Biochemist: Which surface of the target does the binder cover? The target is the alphaproteobacterial Fic protein (filamentation induced by cAMP), and its partner is a 63-residue minibinder.

Target sequence: MREHGEWEAWLDFFLTGVADTANQAFDAATRIVDLFKEDRERITTESDRAGSALRIYDLFQQNPFLTANQLVQKTGLSTPTVNAALADLERFGIVEEITGRKRGRVFSYRRYLAILSEGTDPLPTTA

Starting binder: MNLSKEEVDKIIDILLDRQKPRFGFLKDKEIRQRIKDAYYESQHGDLAYFLIVNIIIDAMLNQ

Computed backbone of the complex, before any changes:
């Protein structure tokens, strides 16, 4: 009985750690799917170029960091078309440019990254 | 303290079974195996978390 209780206590400790990782993944995925529905609905409803905007948006669902050149290569859309679609996604608050003034501008799916990073959970630097 | 692959596999099955009432697609053995494979390929860590998140998202969107 004693040895069984000590063994179960160790298993509870280990299972709690693995369960927290799994629960975080399920919770994150649920929130991300809800985010994807919200953002897709907004693009569909509010973009004057919803077709091209949705095509590049679908790529951001697969990879939350993309350059304009990667979007051109992956979609086959012209550079002006990709840039116009990116401008819509920025206007809706879905993506943001993170590189500033350097060539090879990188855009990020900000809310998607925020939800993902909660599962890795370094304490944020506070002001 | 390293667990054997069989011990980790049983633990993952227990965890997925606890989530089945909320996520019915976890009855699918192929989806369960993809989650296990992601865990093993990532060598248990933040990469496992990201891969598992993507597997779950894909399963939810294809329901």
């Amino acid at each position: 009985m004693r040895e069984h209780g000590e063994w179960e206590a160790w298993l509870d400790f280990f299972l709690t750690g693995v369960a927290d990782t799994a629960n975080q993944a399920f919770d994150a995925a649920t929130r991300i799917v809800d985010l994807f529905k919200e953002d897709r609905e907004r693009i569909t409803t509010e973009s004057d170029r919803a077709g091209s905007a949705l095509r590049i948006y679908d790529l951001f669902q697969q990879n939350p960091f993309l350059t304009a050149n990667q979007l051109v290569q992956k979609t086959g859309l012209s550079t002006p078309t990709v840039n116009a679609a990116l401008a819509d996604l920025e206007r809706f608050g879905i993506v943001e440019e993170i590189t500033g003034r350097k060539r090879g501008r990188v855009f990020s799916y900000r809310r998607y990254l925020a939800i993902l990073s909660e599962g890795t959970d370094p304490l944020p630097t506070t002001a | 303290m390293n667990l054997s692959k069989e011990e980790v596999d049983k633990i993952i099955d227990i965890l997925l079974d606890r989530q089945k009432p909320r996520f019915g697609f976890l009855k699918d053995k192929e989806i369960r195996q993809r989650i296990k494979d992601a865990y093993y390929e990532s060598q248990h860590g933040d990469l496992a978390y990201f891969l598992i998140v993507n597997i779950i998202i894909d399963a939810m969107l294809n329901q």

Structural biologist: The site runs along a helical stretch near the target's N-terminus and takes in a short helical patch near its C-terminus. Every structure and effect discussed here comes from computation rather than measurement.

Biochemist: Does L61M, in the binder's third helix, make a stronger or weaker binder?

Structural biologist: The starting design has no reliable placement on the target, so Leu61 has no assignable partners. The mutant is predicted to be about on par. Exchanging one hydrophobic side chain for another leaves the placement unsettled, and the starting design remains the parent.

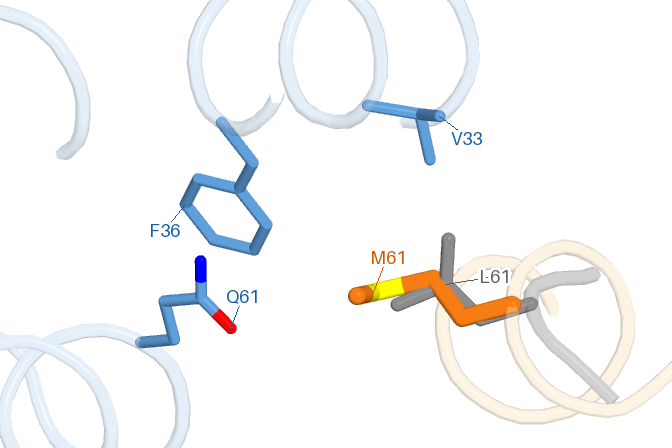
L61M near target Val33 and Phe36, with the old side chain gray, the new one orange and target residues blue. Throughout, dashed lines are the polar contacts of just the one model drawn; the text follows the consensus of the predictions, so the two can differ.

Biochemist: What happens to affinity with L3V, in the opening loop, and R22S, in helix 1?

Structural biologist: The contacts of both original residues are unknown. Predicted affinity falls, and the parent stays. Both side chains shrink, but without a trustworthy complex I can't say why that hurts.

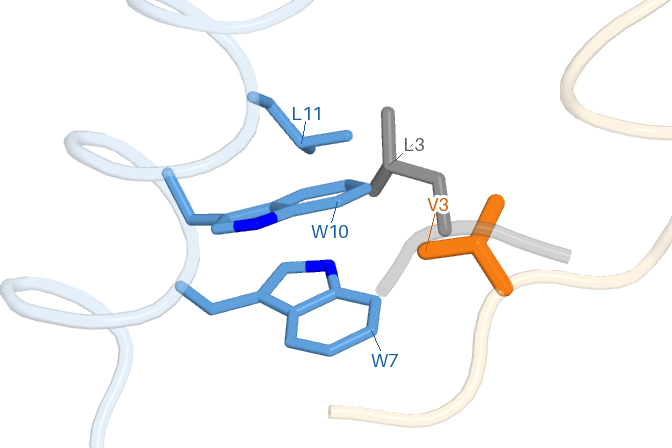
L3V near target Trp7, Trp10 and Leu11, with the old binder laid onto the new pose.

Biochemist: Are G45F and Y49F, both in helix 3, a gain or a loss?

Structural biologist: Gly45 and Tyr49 likewise have no definite partners. The pair is a predicted gain and gives a new parent with a defined pose. Phe45 lies against target Phe14, Gly17 and Val18. Phe49 bridges two target segments, touching Gln24, Ala25 and Ala28 on one and Leu116, Gly119 and Thr120 on the other. The added ring probably fills space over the target's Gly17, and losing the hydroxyl may make position 49 easier to bury, though their contributions can't be separated.

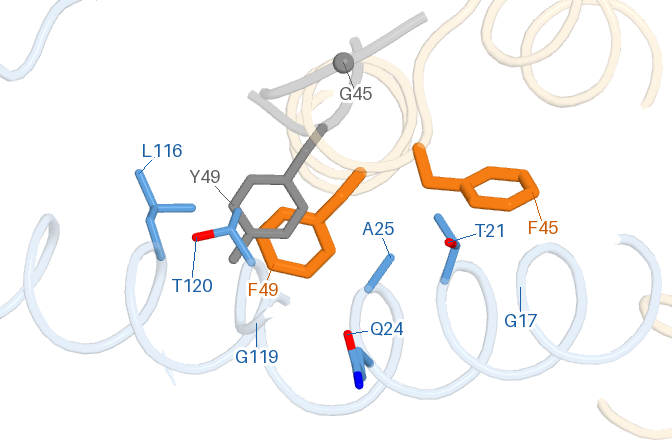
G45F and Y49F with target Gly17, Gln24, Ala25 and Leu116.

Biochemist: How would you characterise I11L, F23K and M60I together?

Structural biologist: In the parent, Ile11 touches target Leu15, Phe23 meets target Phe26, and Met60 covers target Ala29, Thr30 and Val33. The effect is unfavourable: modelled binding suffers, so the changes are dropped. The pose becomes uncertain. Trading an aromatic contact for a charged lysine is one plausible cause.

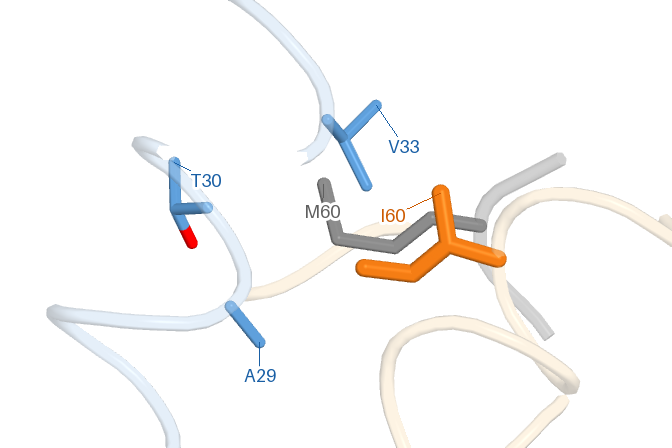
M60I with target Ala29, Thr30 and Val33.

Biochemist: Is V53T a help or a hindrance?

Structural biologist: Val53, in helix 3, rests on target Ala25 and Ala29. The change is a predicted help and is carried forward. Thr53 sits against target Ala28 and Ala29, while binder Asp46 gains target Thr120 and binder Met1 loses target Trp7. Threonine is close to valine in size, so a subtle reseating may be responsible; no hydrogen bond to the target appears for its hydroxyl.

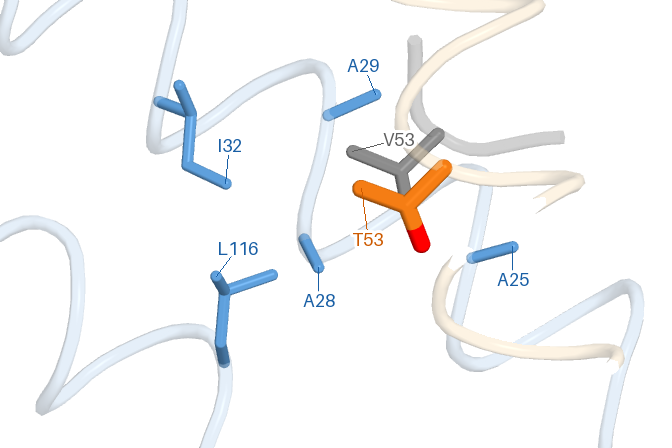
V53T with target Ala25, Ala28 and Ala29.

Biochemist: Does A48Y leave binding better or worse than the parent's?

Structural biologist: Ala48, in helix 3, only grazes target Thr21. Binding is predicted to be far worse, and alanine stays. No dependable pose remains, perhaps because tyrosine is too bulky to let the helices approach.

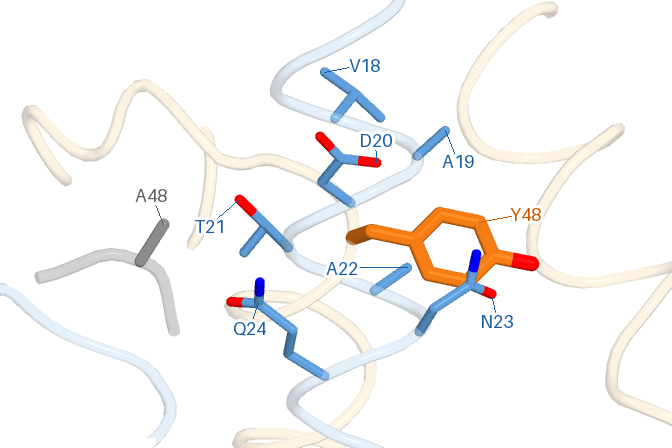
A48Y, overlaid on the parent's pose, near target Asp20, Thr21 and Gln24.

Biochemist: Is the mutant with L3Y, I12L and R22Q stronger or weaker?

Structural biologist: Leu3 contacts target Leu11, while Ile12 and Arg22 just brush target Val18 and Thr30, respectively. It is computed to be much weaker and is set aside. Its placement is unresolved. Tyrosine may fit poorly against the target's leucine, but the helix 1 changes could matter too.

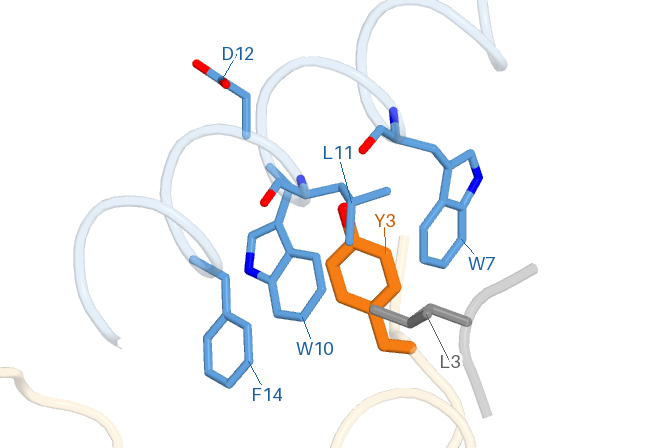
L3Y, overlaid on the parent's pose, near target Trp7, Leu11 and Phe14.

Biochemist: What do F23Q and I56E do to affinity?

Structural biologist: Both the loop residue Phe23 and Ile56, in helix 3, lean on target Phe26, and Ile56 also reaches target Ala25 and Ala29. Expected affinity falls sharply, so the parent stands. The complex loses definition, plausibly because an amide and a carboxylate are costly to strip of water against this nonpolar patch.

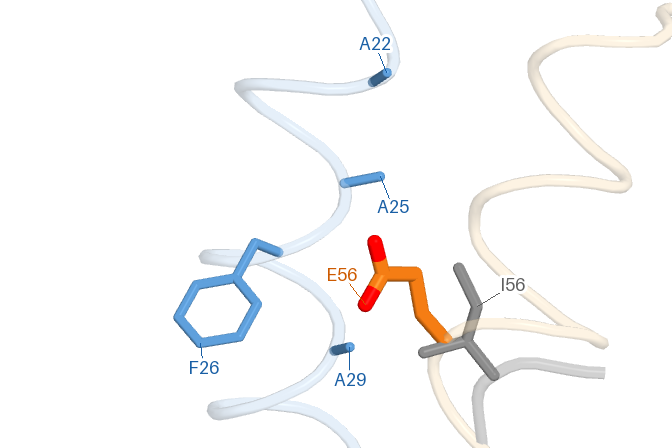
I56E with target Ala25, Phe26 and Ala29.

Biochemist: Is R22K with F49L a gain or a loss?

Structural biologist: Arg22 skims target Thr30, whereas Phe49 nestles among target Gln24, Ala25, Ala28, Leu116 and Gly119. The prediction is a large loss, and neither change is kept. There is no clear pose to inspect. Since lysine preserves the charge, I suspect leucine cannot span the two target segments as the ring does.

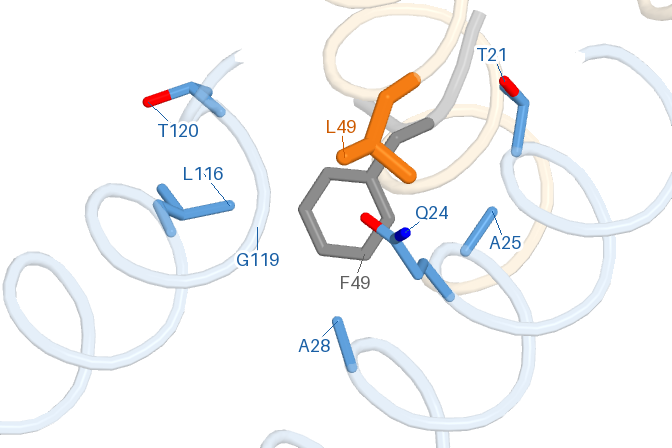
F49L with target Gln24, Ala25, Ala28 and Leu116.

Biochemist: What is the effect of F45V alone?

Structural biologist: Phe45 covers target Phe14, Gly17 and Val18. The effect is very unfavourable: predicted binding suffers badly, and phenylalanine stays. This single change is enough to unsettle the pose, so being hydrophobic does not suffice here. Valine probably falls short of the target's glycine, and its beta branch is also less suited to a helix.

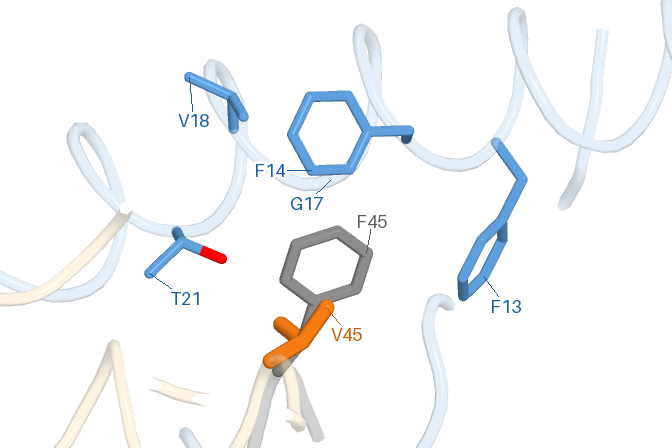
F45V with target Phe14, Gly17 and Val18.

Biochemist: What is your verdict on Q19F with A48T?

Structural biologist: Gln19, in helix 1, hydrogen-bonds to target Asn23 and lies against target Phe26; Ala48 lightly touches target Thr21. The pair is a major predicted hindrance and is discarded. New contacts can't be assigned. Phenylalanine's side chain cannot make that hydrogen bond, and threonine may crowd position 48, so either could contribute.

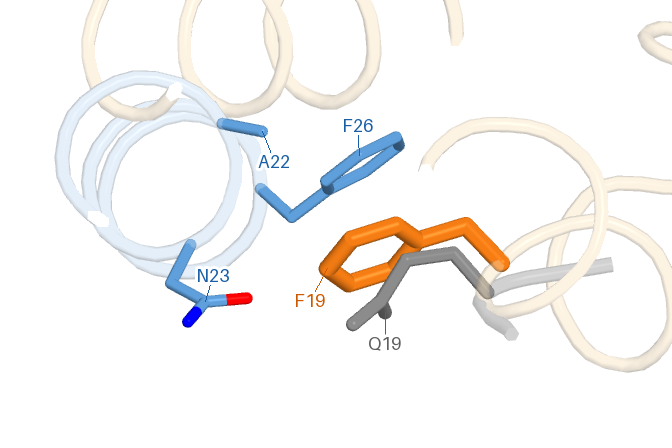
Q19F, overlaid on the parent's pose, near target Ala22, Asn23 and Phe26.

Biochemist: Is binding better or worse with Q19I, F45E and I56L?

Structural biologist: Gln19 engages target Asn23 and Phe26, Phe45 the patch around target Gly17, and Ile56 target Ala25, Phe26 and Ala29. Modelled binding is far worse, leaving the parent in place. The mutant has no settled orientation. A charge replacing the ring at 45 is a likely cause, possibly compounded by the lost hydrogen bond. The share due to I56L is unknown.

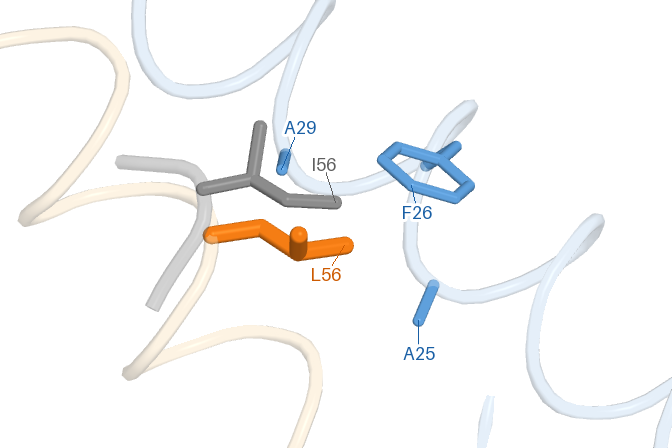
I56L with target Ala25, Phe26 and Ala29.

Biochemist: Do L15F, T53I and I57A make a stronger or weaker binder?

Structural biologist: Binder Leu15 meets target Val18 and Ala19, Thr53 meets target Ala28 and Ala29, and Ile57 meets target Ala29 and Ile32. The mutant is predicted to be much weaker and goes no further. Its docking is uncertain. Enlarging two side chains while cutting back a third may spoil the match between the helical faces.

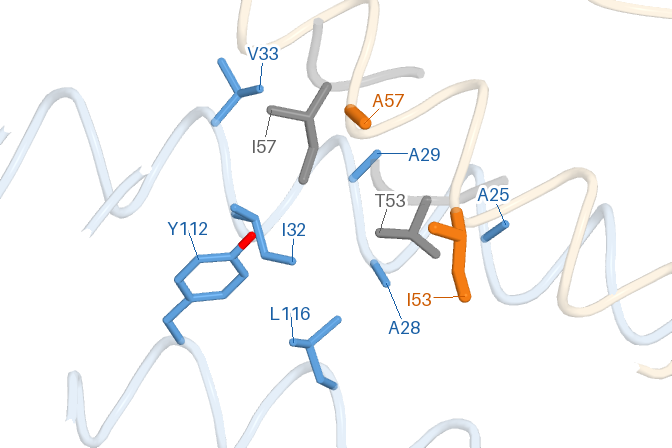
T53I and I57A, overlaid on the parent's pose, near target Ala28, Ala29 and Ile32.

Biochemist: How does affinity respond to I52V?

Structural biologist: Ile52, in helix 3, sits on target Ala25. Computed affinity falls, so isoleucine is retained. Val52 still touches that alanine, as Thr53 now does. Target Thr21 gains a hydrogen bond from binder Tyr39 and contact with Phe45, while binder Met60 loses target Thr30. These contacts don't readily explain the decline.

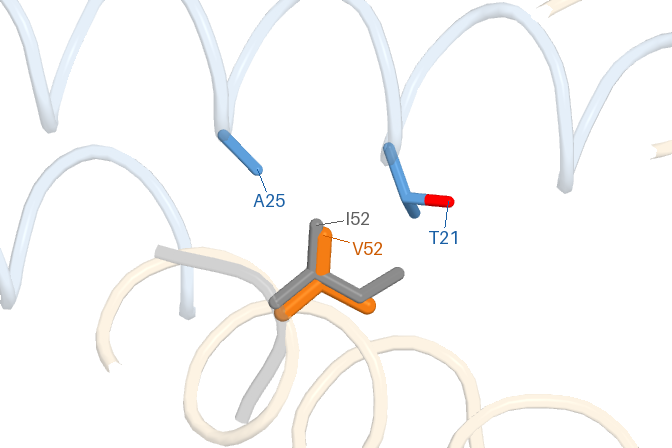
I52V with target Thr21 and Ala25.

Biochemist: Do F23A and T53I amount to a gain or a loss?

Structural biologist: Phe23 rests against target Phe26, and Thr53 against target Ala28 and Ala29. A heavy loss is predicted, and the parent is unchanged. With no credible pose, I can only infer that alanine uncovers the target's ring, that isoleucine crowds the two target alanines, or both.

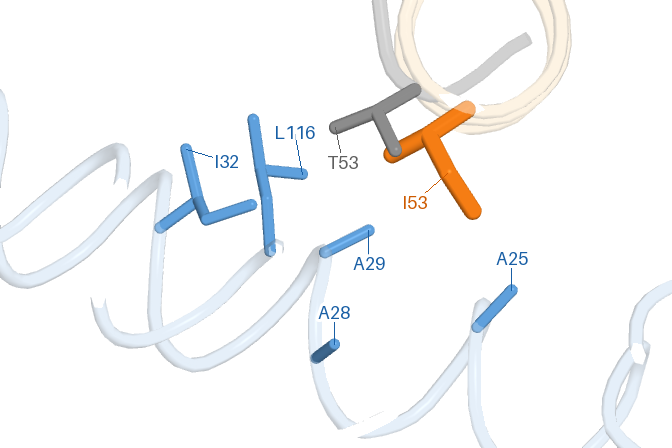
T53I with target Ala28, Ala29 and Ile32.

Biochemist: How would you describe the effect of I12L, F45I and I56L?

Structural biologist: Ile12 grazes target Val18, Phe45 covers target Phe14, Gly17 and Val18, and Ile56 contacts target Ala25, Phe26 and Ala29. The set is strongly unfavourable for predicted binding and is not adopted. The binder can't be placed reliably. Isoleucine at 45 may share valine's shortcomings, being beta-branched and lacking the broad ring.

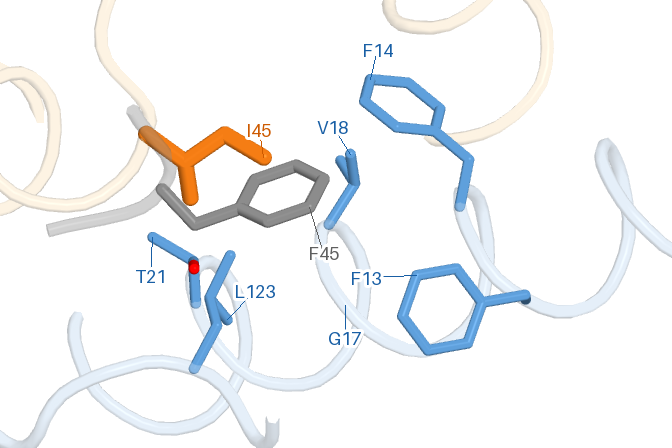
F45I with target Phe14, Gly17 and Val18.

Biochemist: Do I11V, Q19R and I57V help or hinder?

Structural biologist: Ile11 touches target Leu15, Gln19 target Asn23 and Phe26, and Ile57 target Ala29 and Ile32. They help predicted binding greatly, and this mutant becomes the parent. All three keep their partners, with Arg19 preserving the hydrogen bond to target Asn23. Arginine's long stem may lie well along the target's ring, and the smaller valines may allow a closer fit, but the contacts don't show where the gain arises.

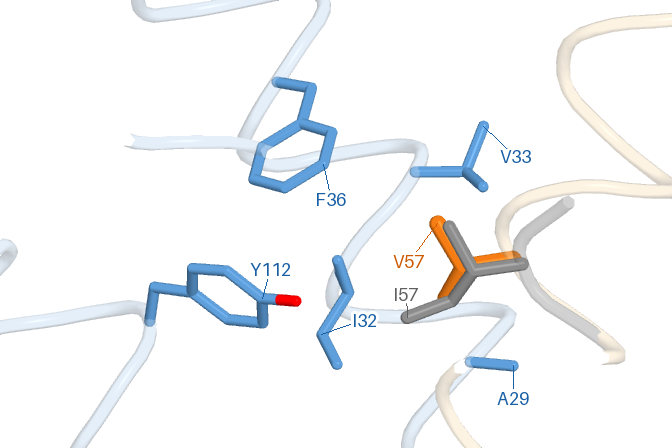
I57V with target Ala29, Ile32 and Val33.

Biochemist: Do I14E and I56L leave binding better or worse?

Structural biologist: Ile14, in helix 1, has no consistent target partner, while Ile56 lies on target Ala25, Phe26 and Ala29. Binding is predicted to be better, and both changes are kept. Leu56 holds the same contacts, and Glu14 makes no steady ones. Leucine favours helices, and glutamate may suit a position outside the interface, so either could be responsible. The earlier losses involving I56L therefore probably reflect the accompanying changes, which both times removed Phe45.

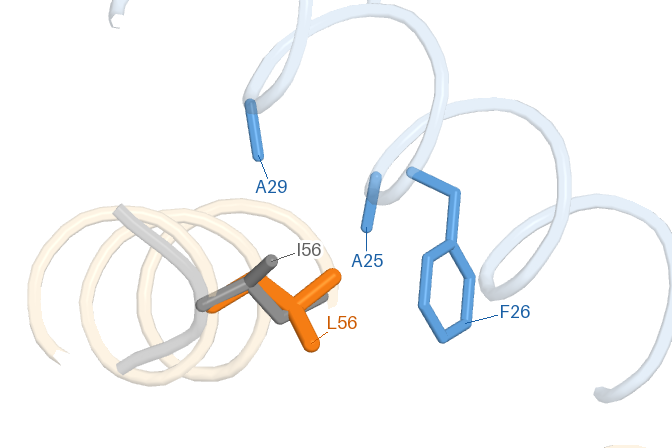
I56L beside target Ala25, Phe26 and Ala29.

Biochemist: Which design is best overall?

Structural biologist: That mutant, which is predicted to bind far better than the start and has a confidently modelled interface. It carries I11V, I14E, Q19R, G45F, Y49F, V53T, I56L and I57V.

Final binder: MNLSKEEVDKVIDELLDRRKPRFGFLKDKEIRQRIKDAYYESQHFDLAFFLITNILVDAMLNQ

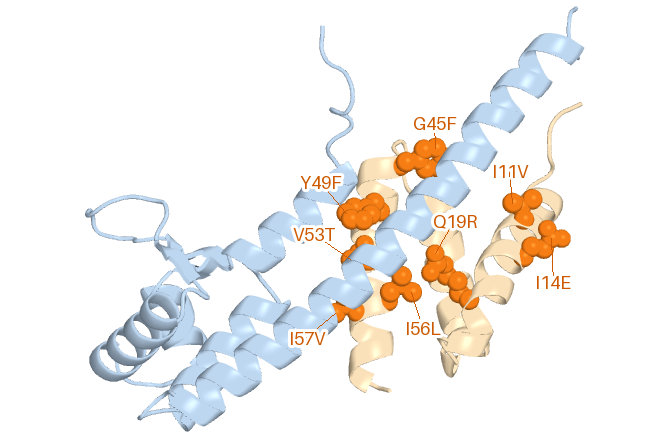
The final complex, with the target pale blue, the binder pale orange and side chains that differ from the start as orange spheres.

Biochemist: What does this target want from a binder?

Structural biologist: The predictions favour a mostly nonpolar face with carefully sized side chains. Helix 3 carries much of it, with phenylalanine at 45 over target Gly17 and another at 49 bridging target Ala25 and Leu116. Along the target's alanines, they favour isoleucine at 52, a compact threonine at 53, and aliphatic residues at 56 and 57, with Met60 and Leu61 reaching target Val33.

From helix 1, Val11 and Leu15 extend the nonpolar face. Position 19 appears to need a side chain, such as arginine, that can hydrogen-bond to target Asn23 while helping binder Phe23 cover target Phe26.

The clearest things to avoid are losing the ring at 45, putting a bulky residue at 48 and shortening 52. On the evidence of combined changes only, the predictions also disfavour glutamate at 45 or 56, isoleucine at 53, a nonpolar residue at 19, and loss of the rings at 23 and 49.